Target, a Streptococcus antirestriction protein (possibly a single domain of it): MEIIATIRDLRIGQDRTVVFPVTKAKVRRLFGLAEDEELHCEIVDSNLKLIKSQDDIGLISTFAELVGAVDEDLVIAVHEVTGYTIRDFVGYGFDFDECSLLPEVTTKRDLGEYWVDAIG

Starting nanobody, numbered sequentially along the chain rather than by an antibody scheme: EVQLQASGGGLVQAGGSLRLSCAASGRTSNIKVMAWFRQAPGKEREFVTAISLKFGFPSYTDSVKGRFTISRDNAKNTVYLEMNSLKPEDTAVYYCATNDGPRFRGIESVGGYDYWGQGTQVTVSS

Here is the predicted structure of the unmutated complex.
């Protein structure tokens, strides 16, 4: 899936919508900041509810790399079963290749039973 | 089985620095995360930091942000914890931890990890 979010620079109140991954250096350039200037920003909108306003740019970029070739429905399903935040997905280096969606799965229990079997 | 060996603890004055190491051995092909937890006397084991071995991305508990730095050496299956500006409140036994697959617990939870080192004592005097 593709990750798109709007970043707000809190000092100047300006917004920029970007496709992740992005580097902090690129974000500094988007807001006209010096290369070593500290970022004071937050996420004000995104195409995925899992992304929170205080999530770090580096964290979101790493998550975007993790899910780049993964279907959005699978990411959402795994989140619903595990309760994992993007911090948990990135921190564990979660492997979506070991998972799949079953037809007609409609509950956390159904996903949990399948998930346990598929992971092993 | 994965075996973890933590080392580098010691006695240091407040404001001082220490470097902890955690080396993994055994069946390490499936480990994807390494974490540090700590336990002070009479308290529960608490999360300090973790690093994704795949991404090198660190996570820290708020009380150590800016003072502690975790790093990895995947060639040696080892992680390091650089502890700076140490405070008496940092006094604890420090445990490293890992798992060989998902446990459906958050990265900050003790239940997310199955393999634990024996711990190394860090004592920070006032």
């Amino acid at each position: 899936m593709e990750i798109i979010a709007t970043i707000r620079d809190l000092r100047i109140g300006q917004d920029r919508t970007v496709v992740f991954p992005v580097t902090k250096a690129k974000v500094r350039r988007l807001f006209g900041l010096a290369e070593d200037e500290e970022l004071h920003c937050e996420i004000v909108d995104s195409n995925l509810k899992l992304i929170k306003s205080q999530d770090d740019i580096g964290l979101i970029s790493t998550f975007a790399e993790l899910v780049g070739a993964v279907d959005e429905d699978l990411v959402i399903a795994v989140h619903e079963v595990t309760g994992y935040t993007i911090r948990d997905f990135v921190g564990y280096g979660f492997d979506f290749d070991e998972c799949s969606l079953l037809p007609e799965v409609t509950t956390k229990r159904d996903l949990g039973e399948y998930w346990v079997d598929a992971i092993g | 089985e994965v075996q973890l060996q933590a080392s580098g603890g010691g006695l240091v004055q407040a404001g001082g620095s220490l470097r902890l190491s955690c080396a993994a051995s055994g069946r390490t092909s499936n480990i994807k995360v390494m974490a540090w937890f700590r336990q002070a006397p009479g308290k529960e084991r608490e999360f300090v930091t973790a690093i994704s071995l795949k991404f090198g991305f660190p996570s820290y508990t708020d009380s150590v942000k800016g003072r502690f730095t975790i790093s990895r050496d995947n060639a040696k299956n080892t992680v390091y914890l650089e502890m700076n500006s140490l405070k008496p409140e940092d006094t604890a036994v420090y445990y490293c931890a890992t798992n060989d697959g998902p446990r459906f617990r958050g990265i900050e939870s003790v239940g997310g990890y199955d393999y634990w080192g024996q711990g190394t004592q860090v004592t920070v005097s006032s």

The site was largely helical. It centred on target residues R87, D88 and V90 to D95, flanked by G58, L59, T62 and L66 on one side and T82, Y84 and W115 on the other. All structures and outcomes here were computed, and none was measured in an experiment. Each trial modified the best design so far, called the reference, which at first was the starting nanobody.

## Trial 1: positions 105 and 106

Changing R to V at position 105 and G to N at position 106 gave a far poorer predicted binder. Both CDR3 residues had hydrogen-bonded to target Y92 through their backbones, and the variant had no reliable binding pose. A branched valine or the loss of a flexible glycine could have distorted the loop, but the two effects could not be separated.

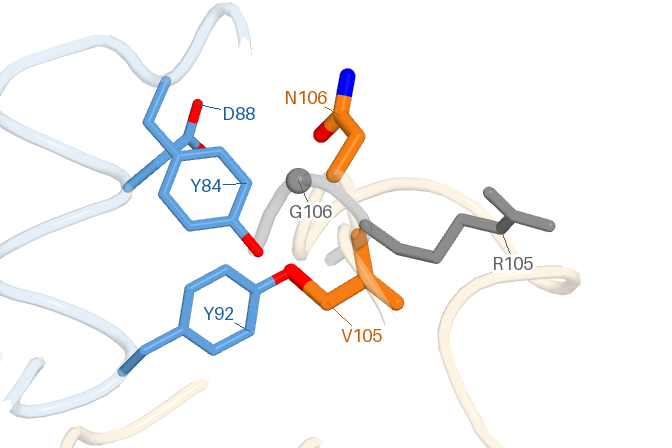
R to V at 105 and G to N at 106 near target Y84, D88 and Y92, with old side chains gray, new ones orange and target residues blue. Dashes in these pictures mark polar contacts in a single prediction; the text goes by what most predictions agree on, which may be fewer bonds.

## Trial 2: positions 51 and 105

With I to P at position 51 and R to L at position 105, the modelled interface deteriorated sharply. I51, in CDR2, had only grazed target G91, while R105 had made its backbone bond to target Y92. No dependable pose remained. Proline removes a backbone hydrogen-bond donor and may have disturbed the strand leading into CDR2, though leucine could also have contributed.

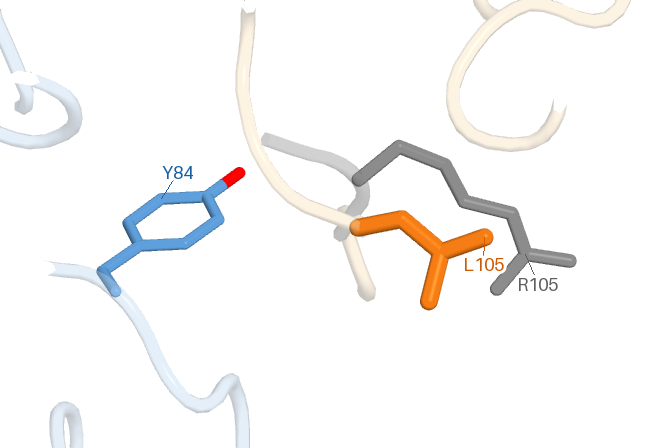
R to L at 105, shown with target Y84.

## Trial 3: positions 103 and 107

R to Y at position 103, together with I to V at position 107, came out far behind in the prediction. In CDR3, R103 had brushed target Y84, while I107 had packed against target G91 and Y92 and made a backbone hydrogen bond to target D88. The variant could not be placed with confidence. The shorter valine may have underfilled that spot, but the tyrosine was not ruled out.

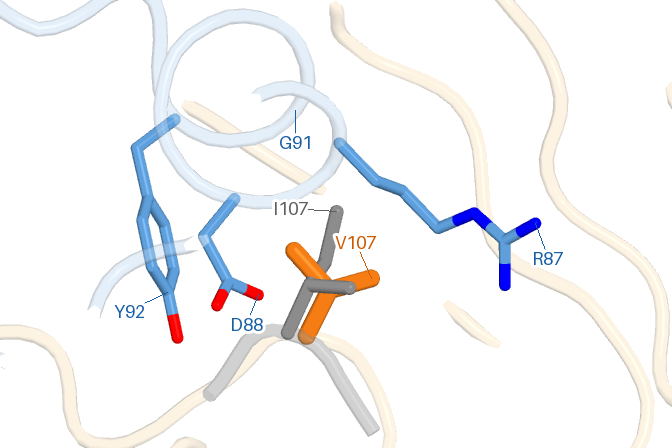
I to V at 107 among target R87, D88, G91 and Y92.

## Trial 4: position 108

E to I at position 108 was expected to make a much weaker binder. This CDR3 glutamate had formed a salt bridge with target R87, and with isoleucine there the pose became uncertain. A hydrocarbon side chain cannot pair with arginine's charge, so this lone change suggested that the salt bridge anchored the loop.

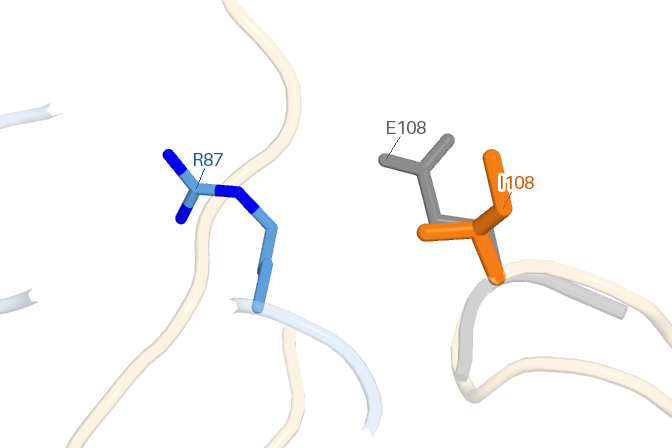
E to I at 108 beside target R87.

## Trial 5: positions 102 and 112

The prediction fell far behind the reference after P to S at position 102 and G to N at position 112, both in CDR3. P102 had rested against target F94, and the nanobody's G112 had lightly touched target Y92. No convincing pose emerged. Small, polar serine would cover an aromatic ring poorly, although asparagine might equally have crowded the loop.

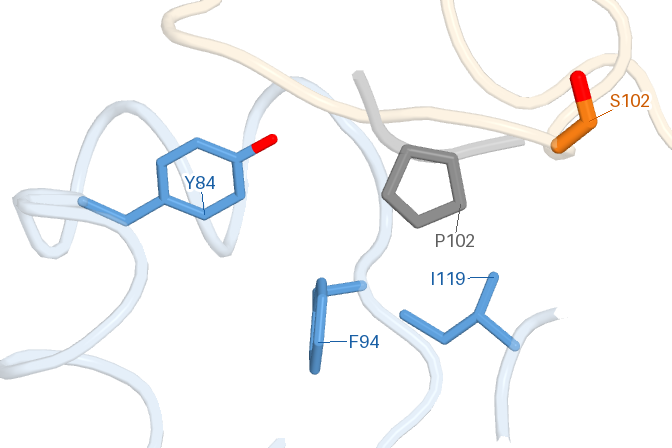
P to S at 102, with the variant laid onto the earlier design's pose, near target Y84, F94 and I119.

## Trial 6: position 105

R to Y at position 105 left the modelled interface about as good as before, and the reference stayed. Tyrosine made the same backbone hydrogen bond to target Y92 as arginine had. The position evidently worked through its main chain and did not need a positive charge.

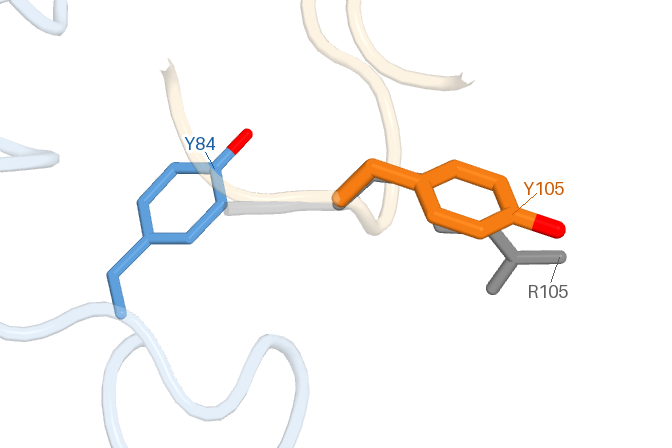
R to Y at 105, shown with target Y84.

## Trial 7: positions 51 and 105

I to V at position 51 plus R to Q at position 105 came out level in the prediction and was not adopted. V51 lost the faint contact with target G91, and Q105 kept the backbone bond to target Y92. Position 105 had now accepted two quite different side chains, so the partner changes may explain trials 1 and 2, although valine and leucine were never tested there alone.

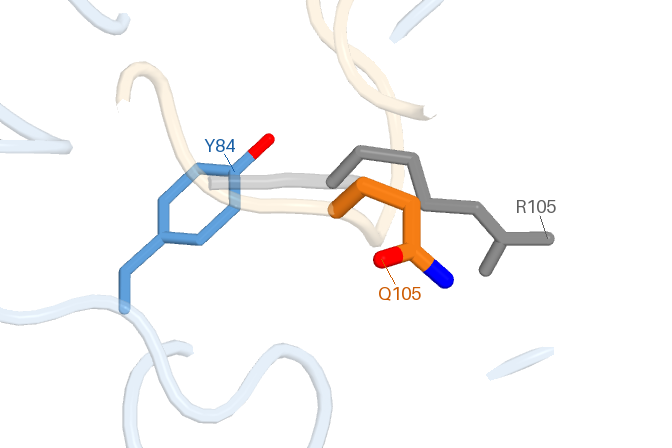
R to Q at 105, shown with target Y84.

## Trial 8: position 106

G to H at position 106 produced a far poorer predicted binder. The glycine's backbone had bonded to target Y92, whereas the histidine variant had no trustworthy pose. Together with the asparagine of trial 1, this suggested that the loop had little room for a side chain here, or needed a backbone shape that suits glycine.

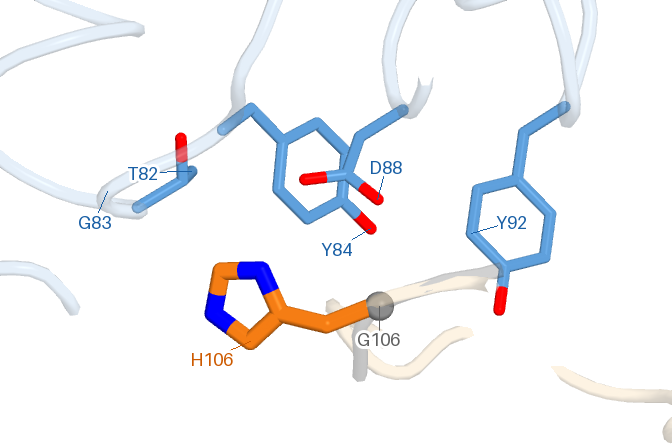
G to H at 106 near target T82, G83, Y84, D88 and Y92.

## Trial 9: positions 33 and 52

The modelled interface deteriorated severely with V to N at position 33 and S to Q at position 52. V33, in CDR1, had lain against target G91 and Y92. S52, in CDR2, had also touched that glycine and hydrogen-bonded to the backbone of target V90. The variant found no firm pose. A target glycine allows a close approach, which a longer glutamine or a polar replacement for valine could have spoiled.

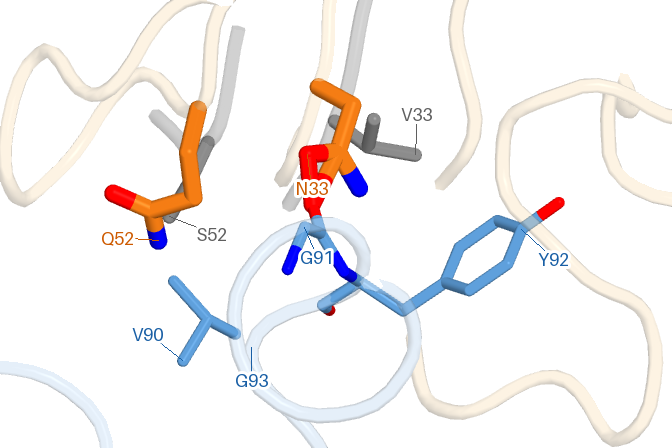
S to Q at 52 and V to N at 33 near target V90, G91, Y92 and G93.

## Trial 10: position 52

S to A at position 52 was expected to weaken binding, though less drastically than the previous pair. Alanine lacks the hydroxyl that could bond to the backbone of target V90, and the pose was again uncertain. Small size alone was apparently not enough here.

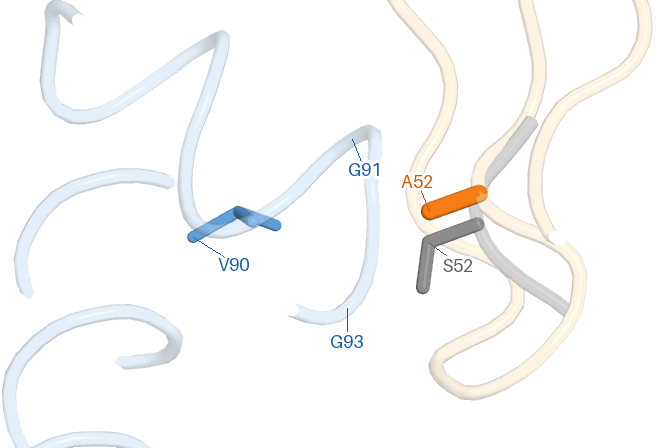
S to A at 52 beside target V90, G91 and G93.

## Trial 11: position 54

K to F at position 54 came out behind in the prediction. The CDR2 lysine had made only a glancing contact with target L66, and the phenylalanine variant could not be positioned reliably. An aromatic ring near a leucine looked plausible chemically, and the contacts did not explain the setback.

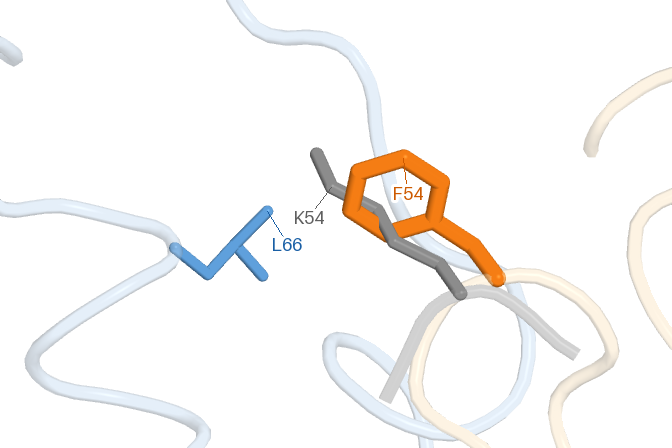
K to F at 54 near target L66.

## Trial 12: positions 102 and 113

P to L at position 102 with Y to W at position 113 gave an equally good predicted binder, so the reference was kept. L102 retained target F94 and also reached target T82 and Y84, while W113, also in CDR3, packed on target Y92 as tyrosine had. Nanobody K54 gained a salt bridge to target D95, and nanobody F57 reached target T62 and L66. However, nanobody V33 and S52 drew away from target G91, and the serine's hydrogen bond disappeared. Gains and losses seemed to cancel.

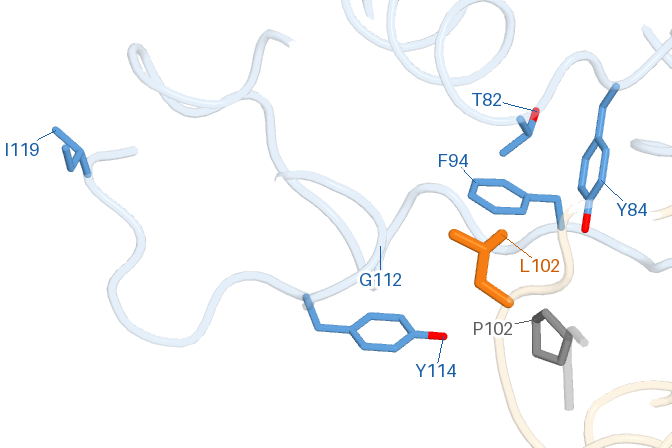
P to L at 102 near target T82, Y84, F94, G112, Y114 and I119.

## Trial 13: position 32

K to N at position 32 improved the modelled interface, and this design became the reference. The CDR1 lysine had formed a salt bridge with target D95, while asparagine packed against target Y92 instead. The nanobody's N99 also settled against that tyrosine, and its G112 made a backbone hydrogen bond to it. The shorter, neutral side chain may have let the loops close around Y92, outweighing the lost charge pair.

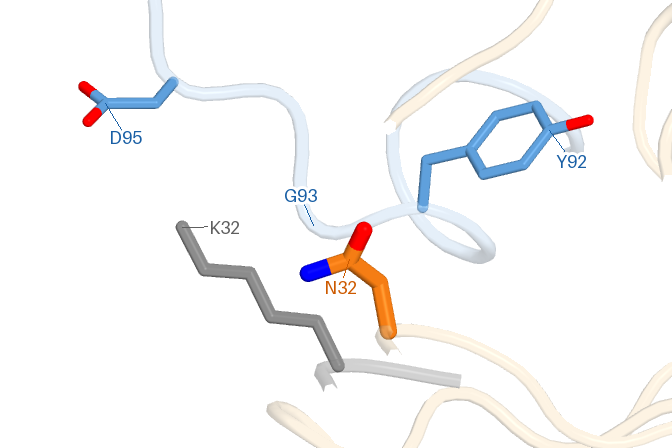
K to N at 32 near target Y92, G93 and D95.

## Trial 14: positions 55 and 101

F to L at position 55 and G to R at position 101 came out ahead in the prediction, and both joined the reference. In CDR2, F55 had covered target T62, L66, V90 and G93, of which leucine kept V90 and G93. Position 101, in CDR3, had no lasting target contact before or after.

Nanobody F57 picked up target T62, F104 made a backbone bond to target Y84, and E108 packed against target R87. Meanwhile, nanobody N32 left target Y92, V33 left target G91, and S52 lost its hydrogen bond. The smaller leucine may have let the nanobody reseat itself, but neither change could be credited alone.

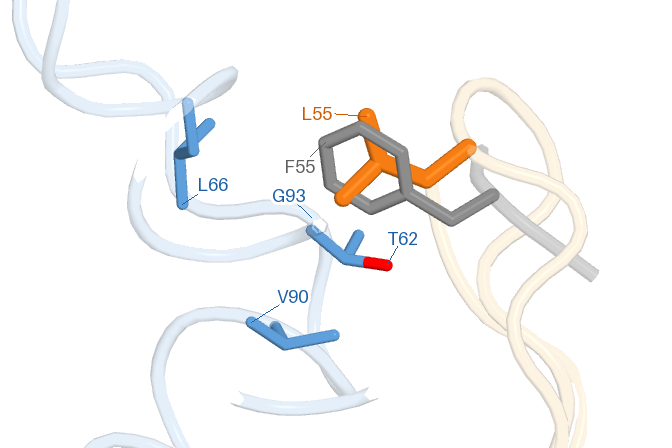
F to L at 55 near target T62, L66, V90 and G93.

## Trial 15: positions 99 and 112

N to V at position 99 with G to A at position 112 was expected to give a stronger binder, and both were carried forward. These CDR3 positions only skimmed target Y92, before and after. Nanobody V33 and S52 regained target G91, and the serine bonded to the backbone of target V90 again. The backbone bonds from nanobody F104 to target Y84 and nanobody G106 to target Y92 were lost, as was E108's packing on target R87. The benefit was probably indirect, perhaps from small nonpolar side chains steadying CDR3.

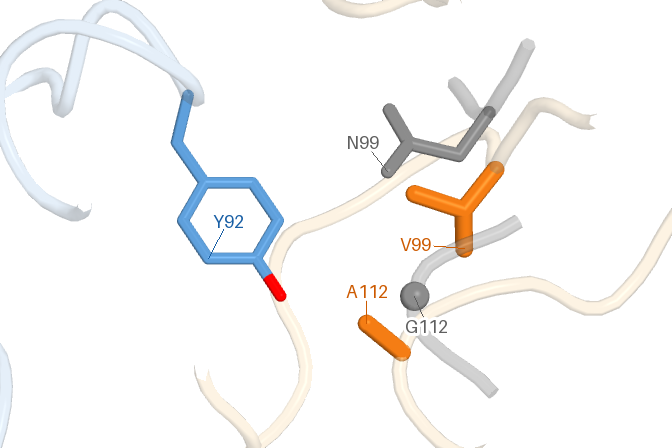
N to V at 99 and G to A at 112 near target Y92.

## Trial 16: positions 59 and 107

S to D at position 59 and I to K at position 107 made a much poorer predicted binder, and both were discarded. S59, in CDR2, had just reached target R87. I107 had packed against target D88, G91 and Y92, with a backbone bond to D88. Although both new charges lay near opposite ones, no credible pose resulted. Lysine may have suited the snug hydrophobic contact poorly, but the aspartate was not tested separately.

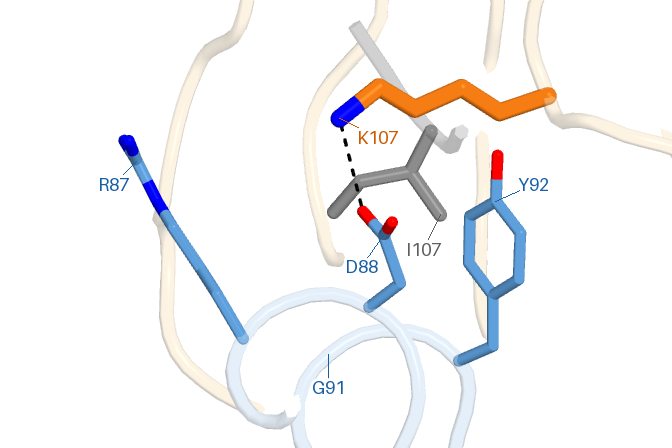
I to K at 107 among target R87, D88, G91 and Y92.

## The final design

The best design came from trial 15: EVQLQASGGGLVQAGGSLRLSCAASGRTSNINVMAWFRQAPGKEREFVTAISLKLGFPSYTDSVKGRFTISRDNAKNTVYLEMNSLKPEDTAVYYCATVDRPRFRGIESVGAYDYWGQGTQVTVSS

It carried K to N at position 32, F to L at position 55, N to V at position 99, G to R at position 101 and G to A at position 112. It was a far better predicted binder than the start, with a confidently modelled interface.

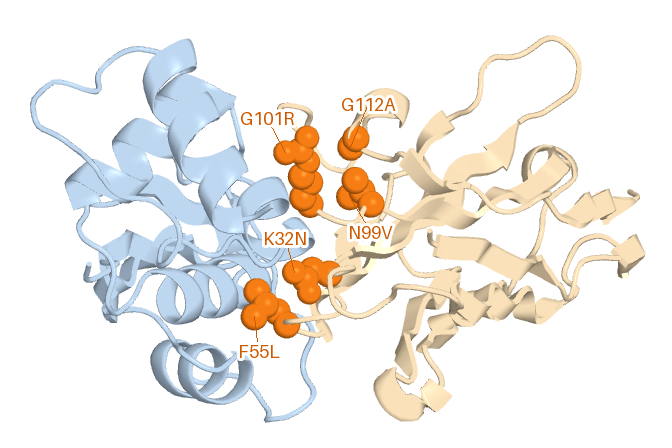
The whole final complex, with the target pale blue, the nanobody pale orange and side chains that differ from the start as orange spheres.

## What this target wants

The predictions favored a close fit around target V90 to G93. Nanobody V33 and I107 supplied hydrophobic packing on target G91 and Y92, and serine was preferred at 52, although its hydrogen bond came and went. CDR3 was best left with glycine at 106 and glutamate at 108, opposite target R87. Position 105 bonded through its backbone and accepted arginine, tyrosine or glutamine.

Nonpolar side chains covered the flanks. Nanobody L55 and F57 lay over the patch around target L59, T62 and V90, and F104 met target V81, T82 and W115. Proline or leucine suited position 102, against target F94. Neutral asparagine was favored over lysine at 32, and the pairs L55 with R101 and V99 with A112 each helped as a unit.

The predictions argued against bulk at 106, losing the acid at 108, alanine at 52 and phenylalanine at 54. Replacing V33 or I107 also looked risky, though both were tested only alongside other changes.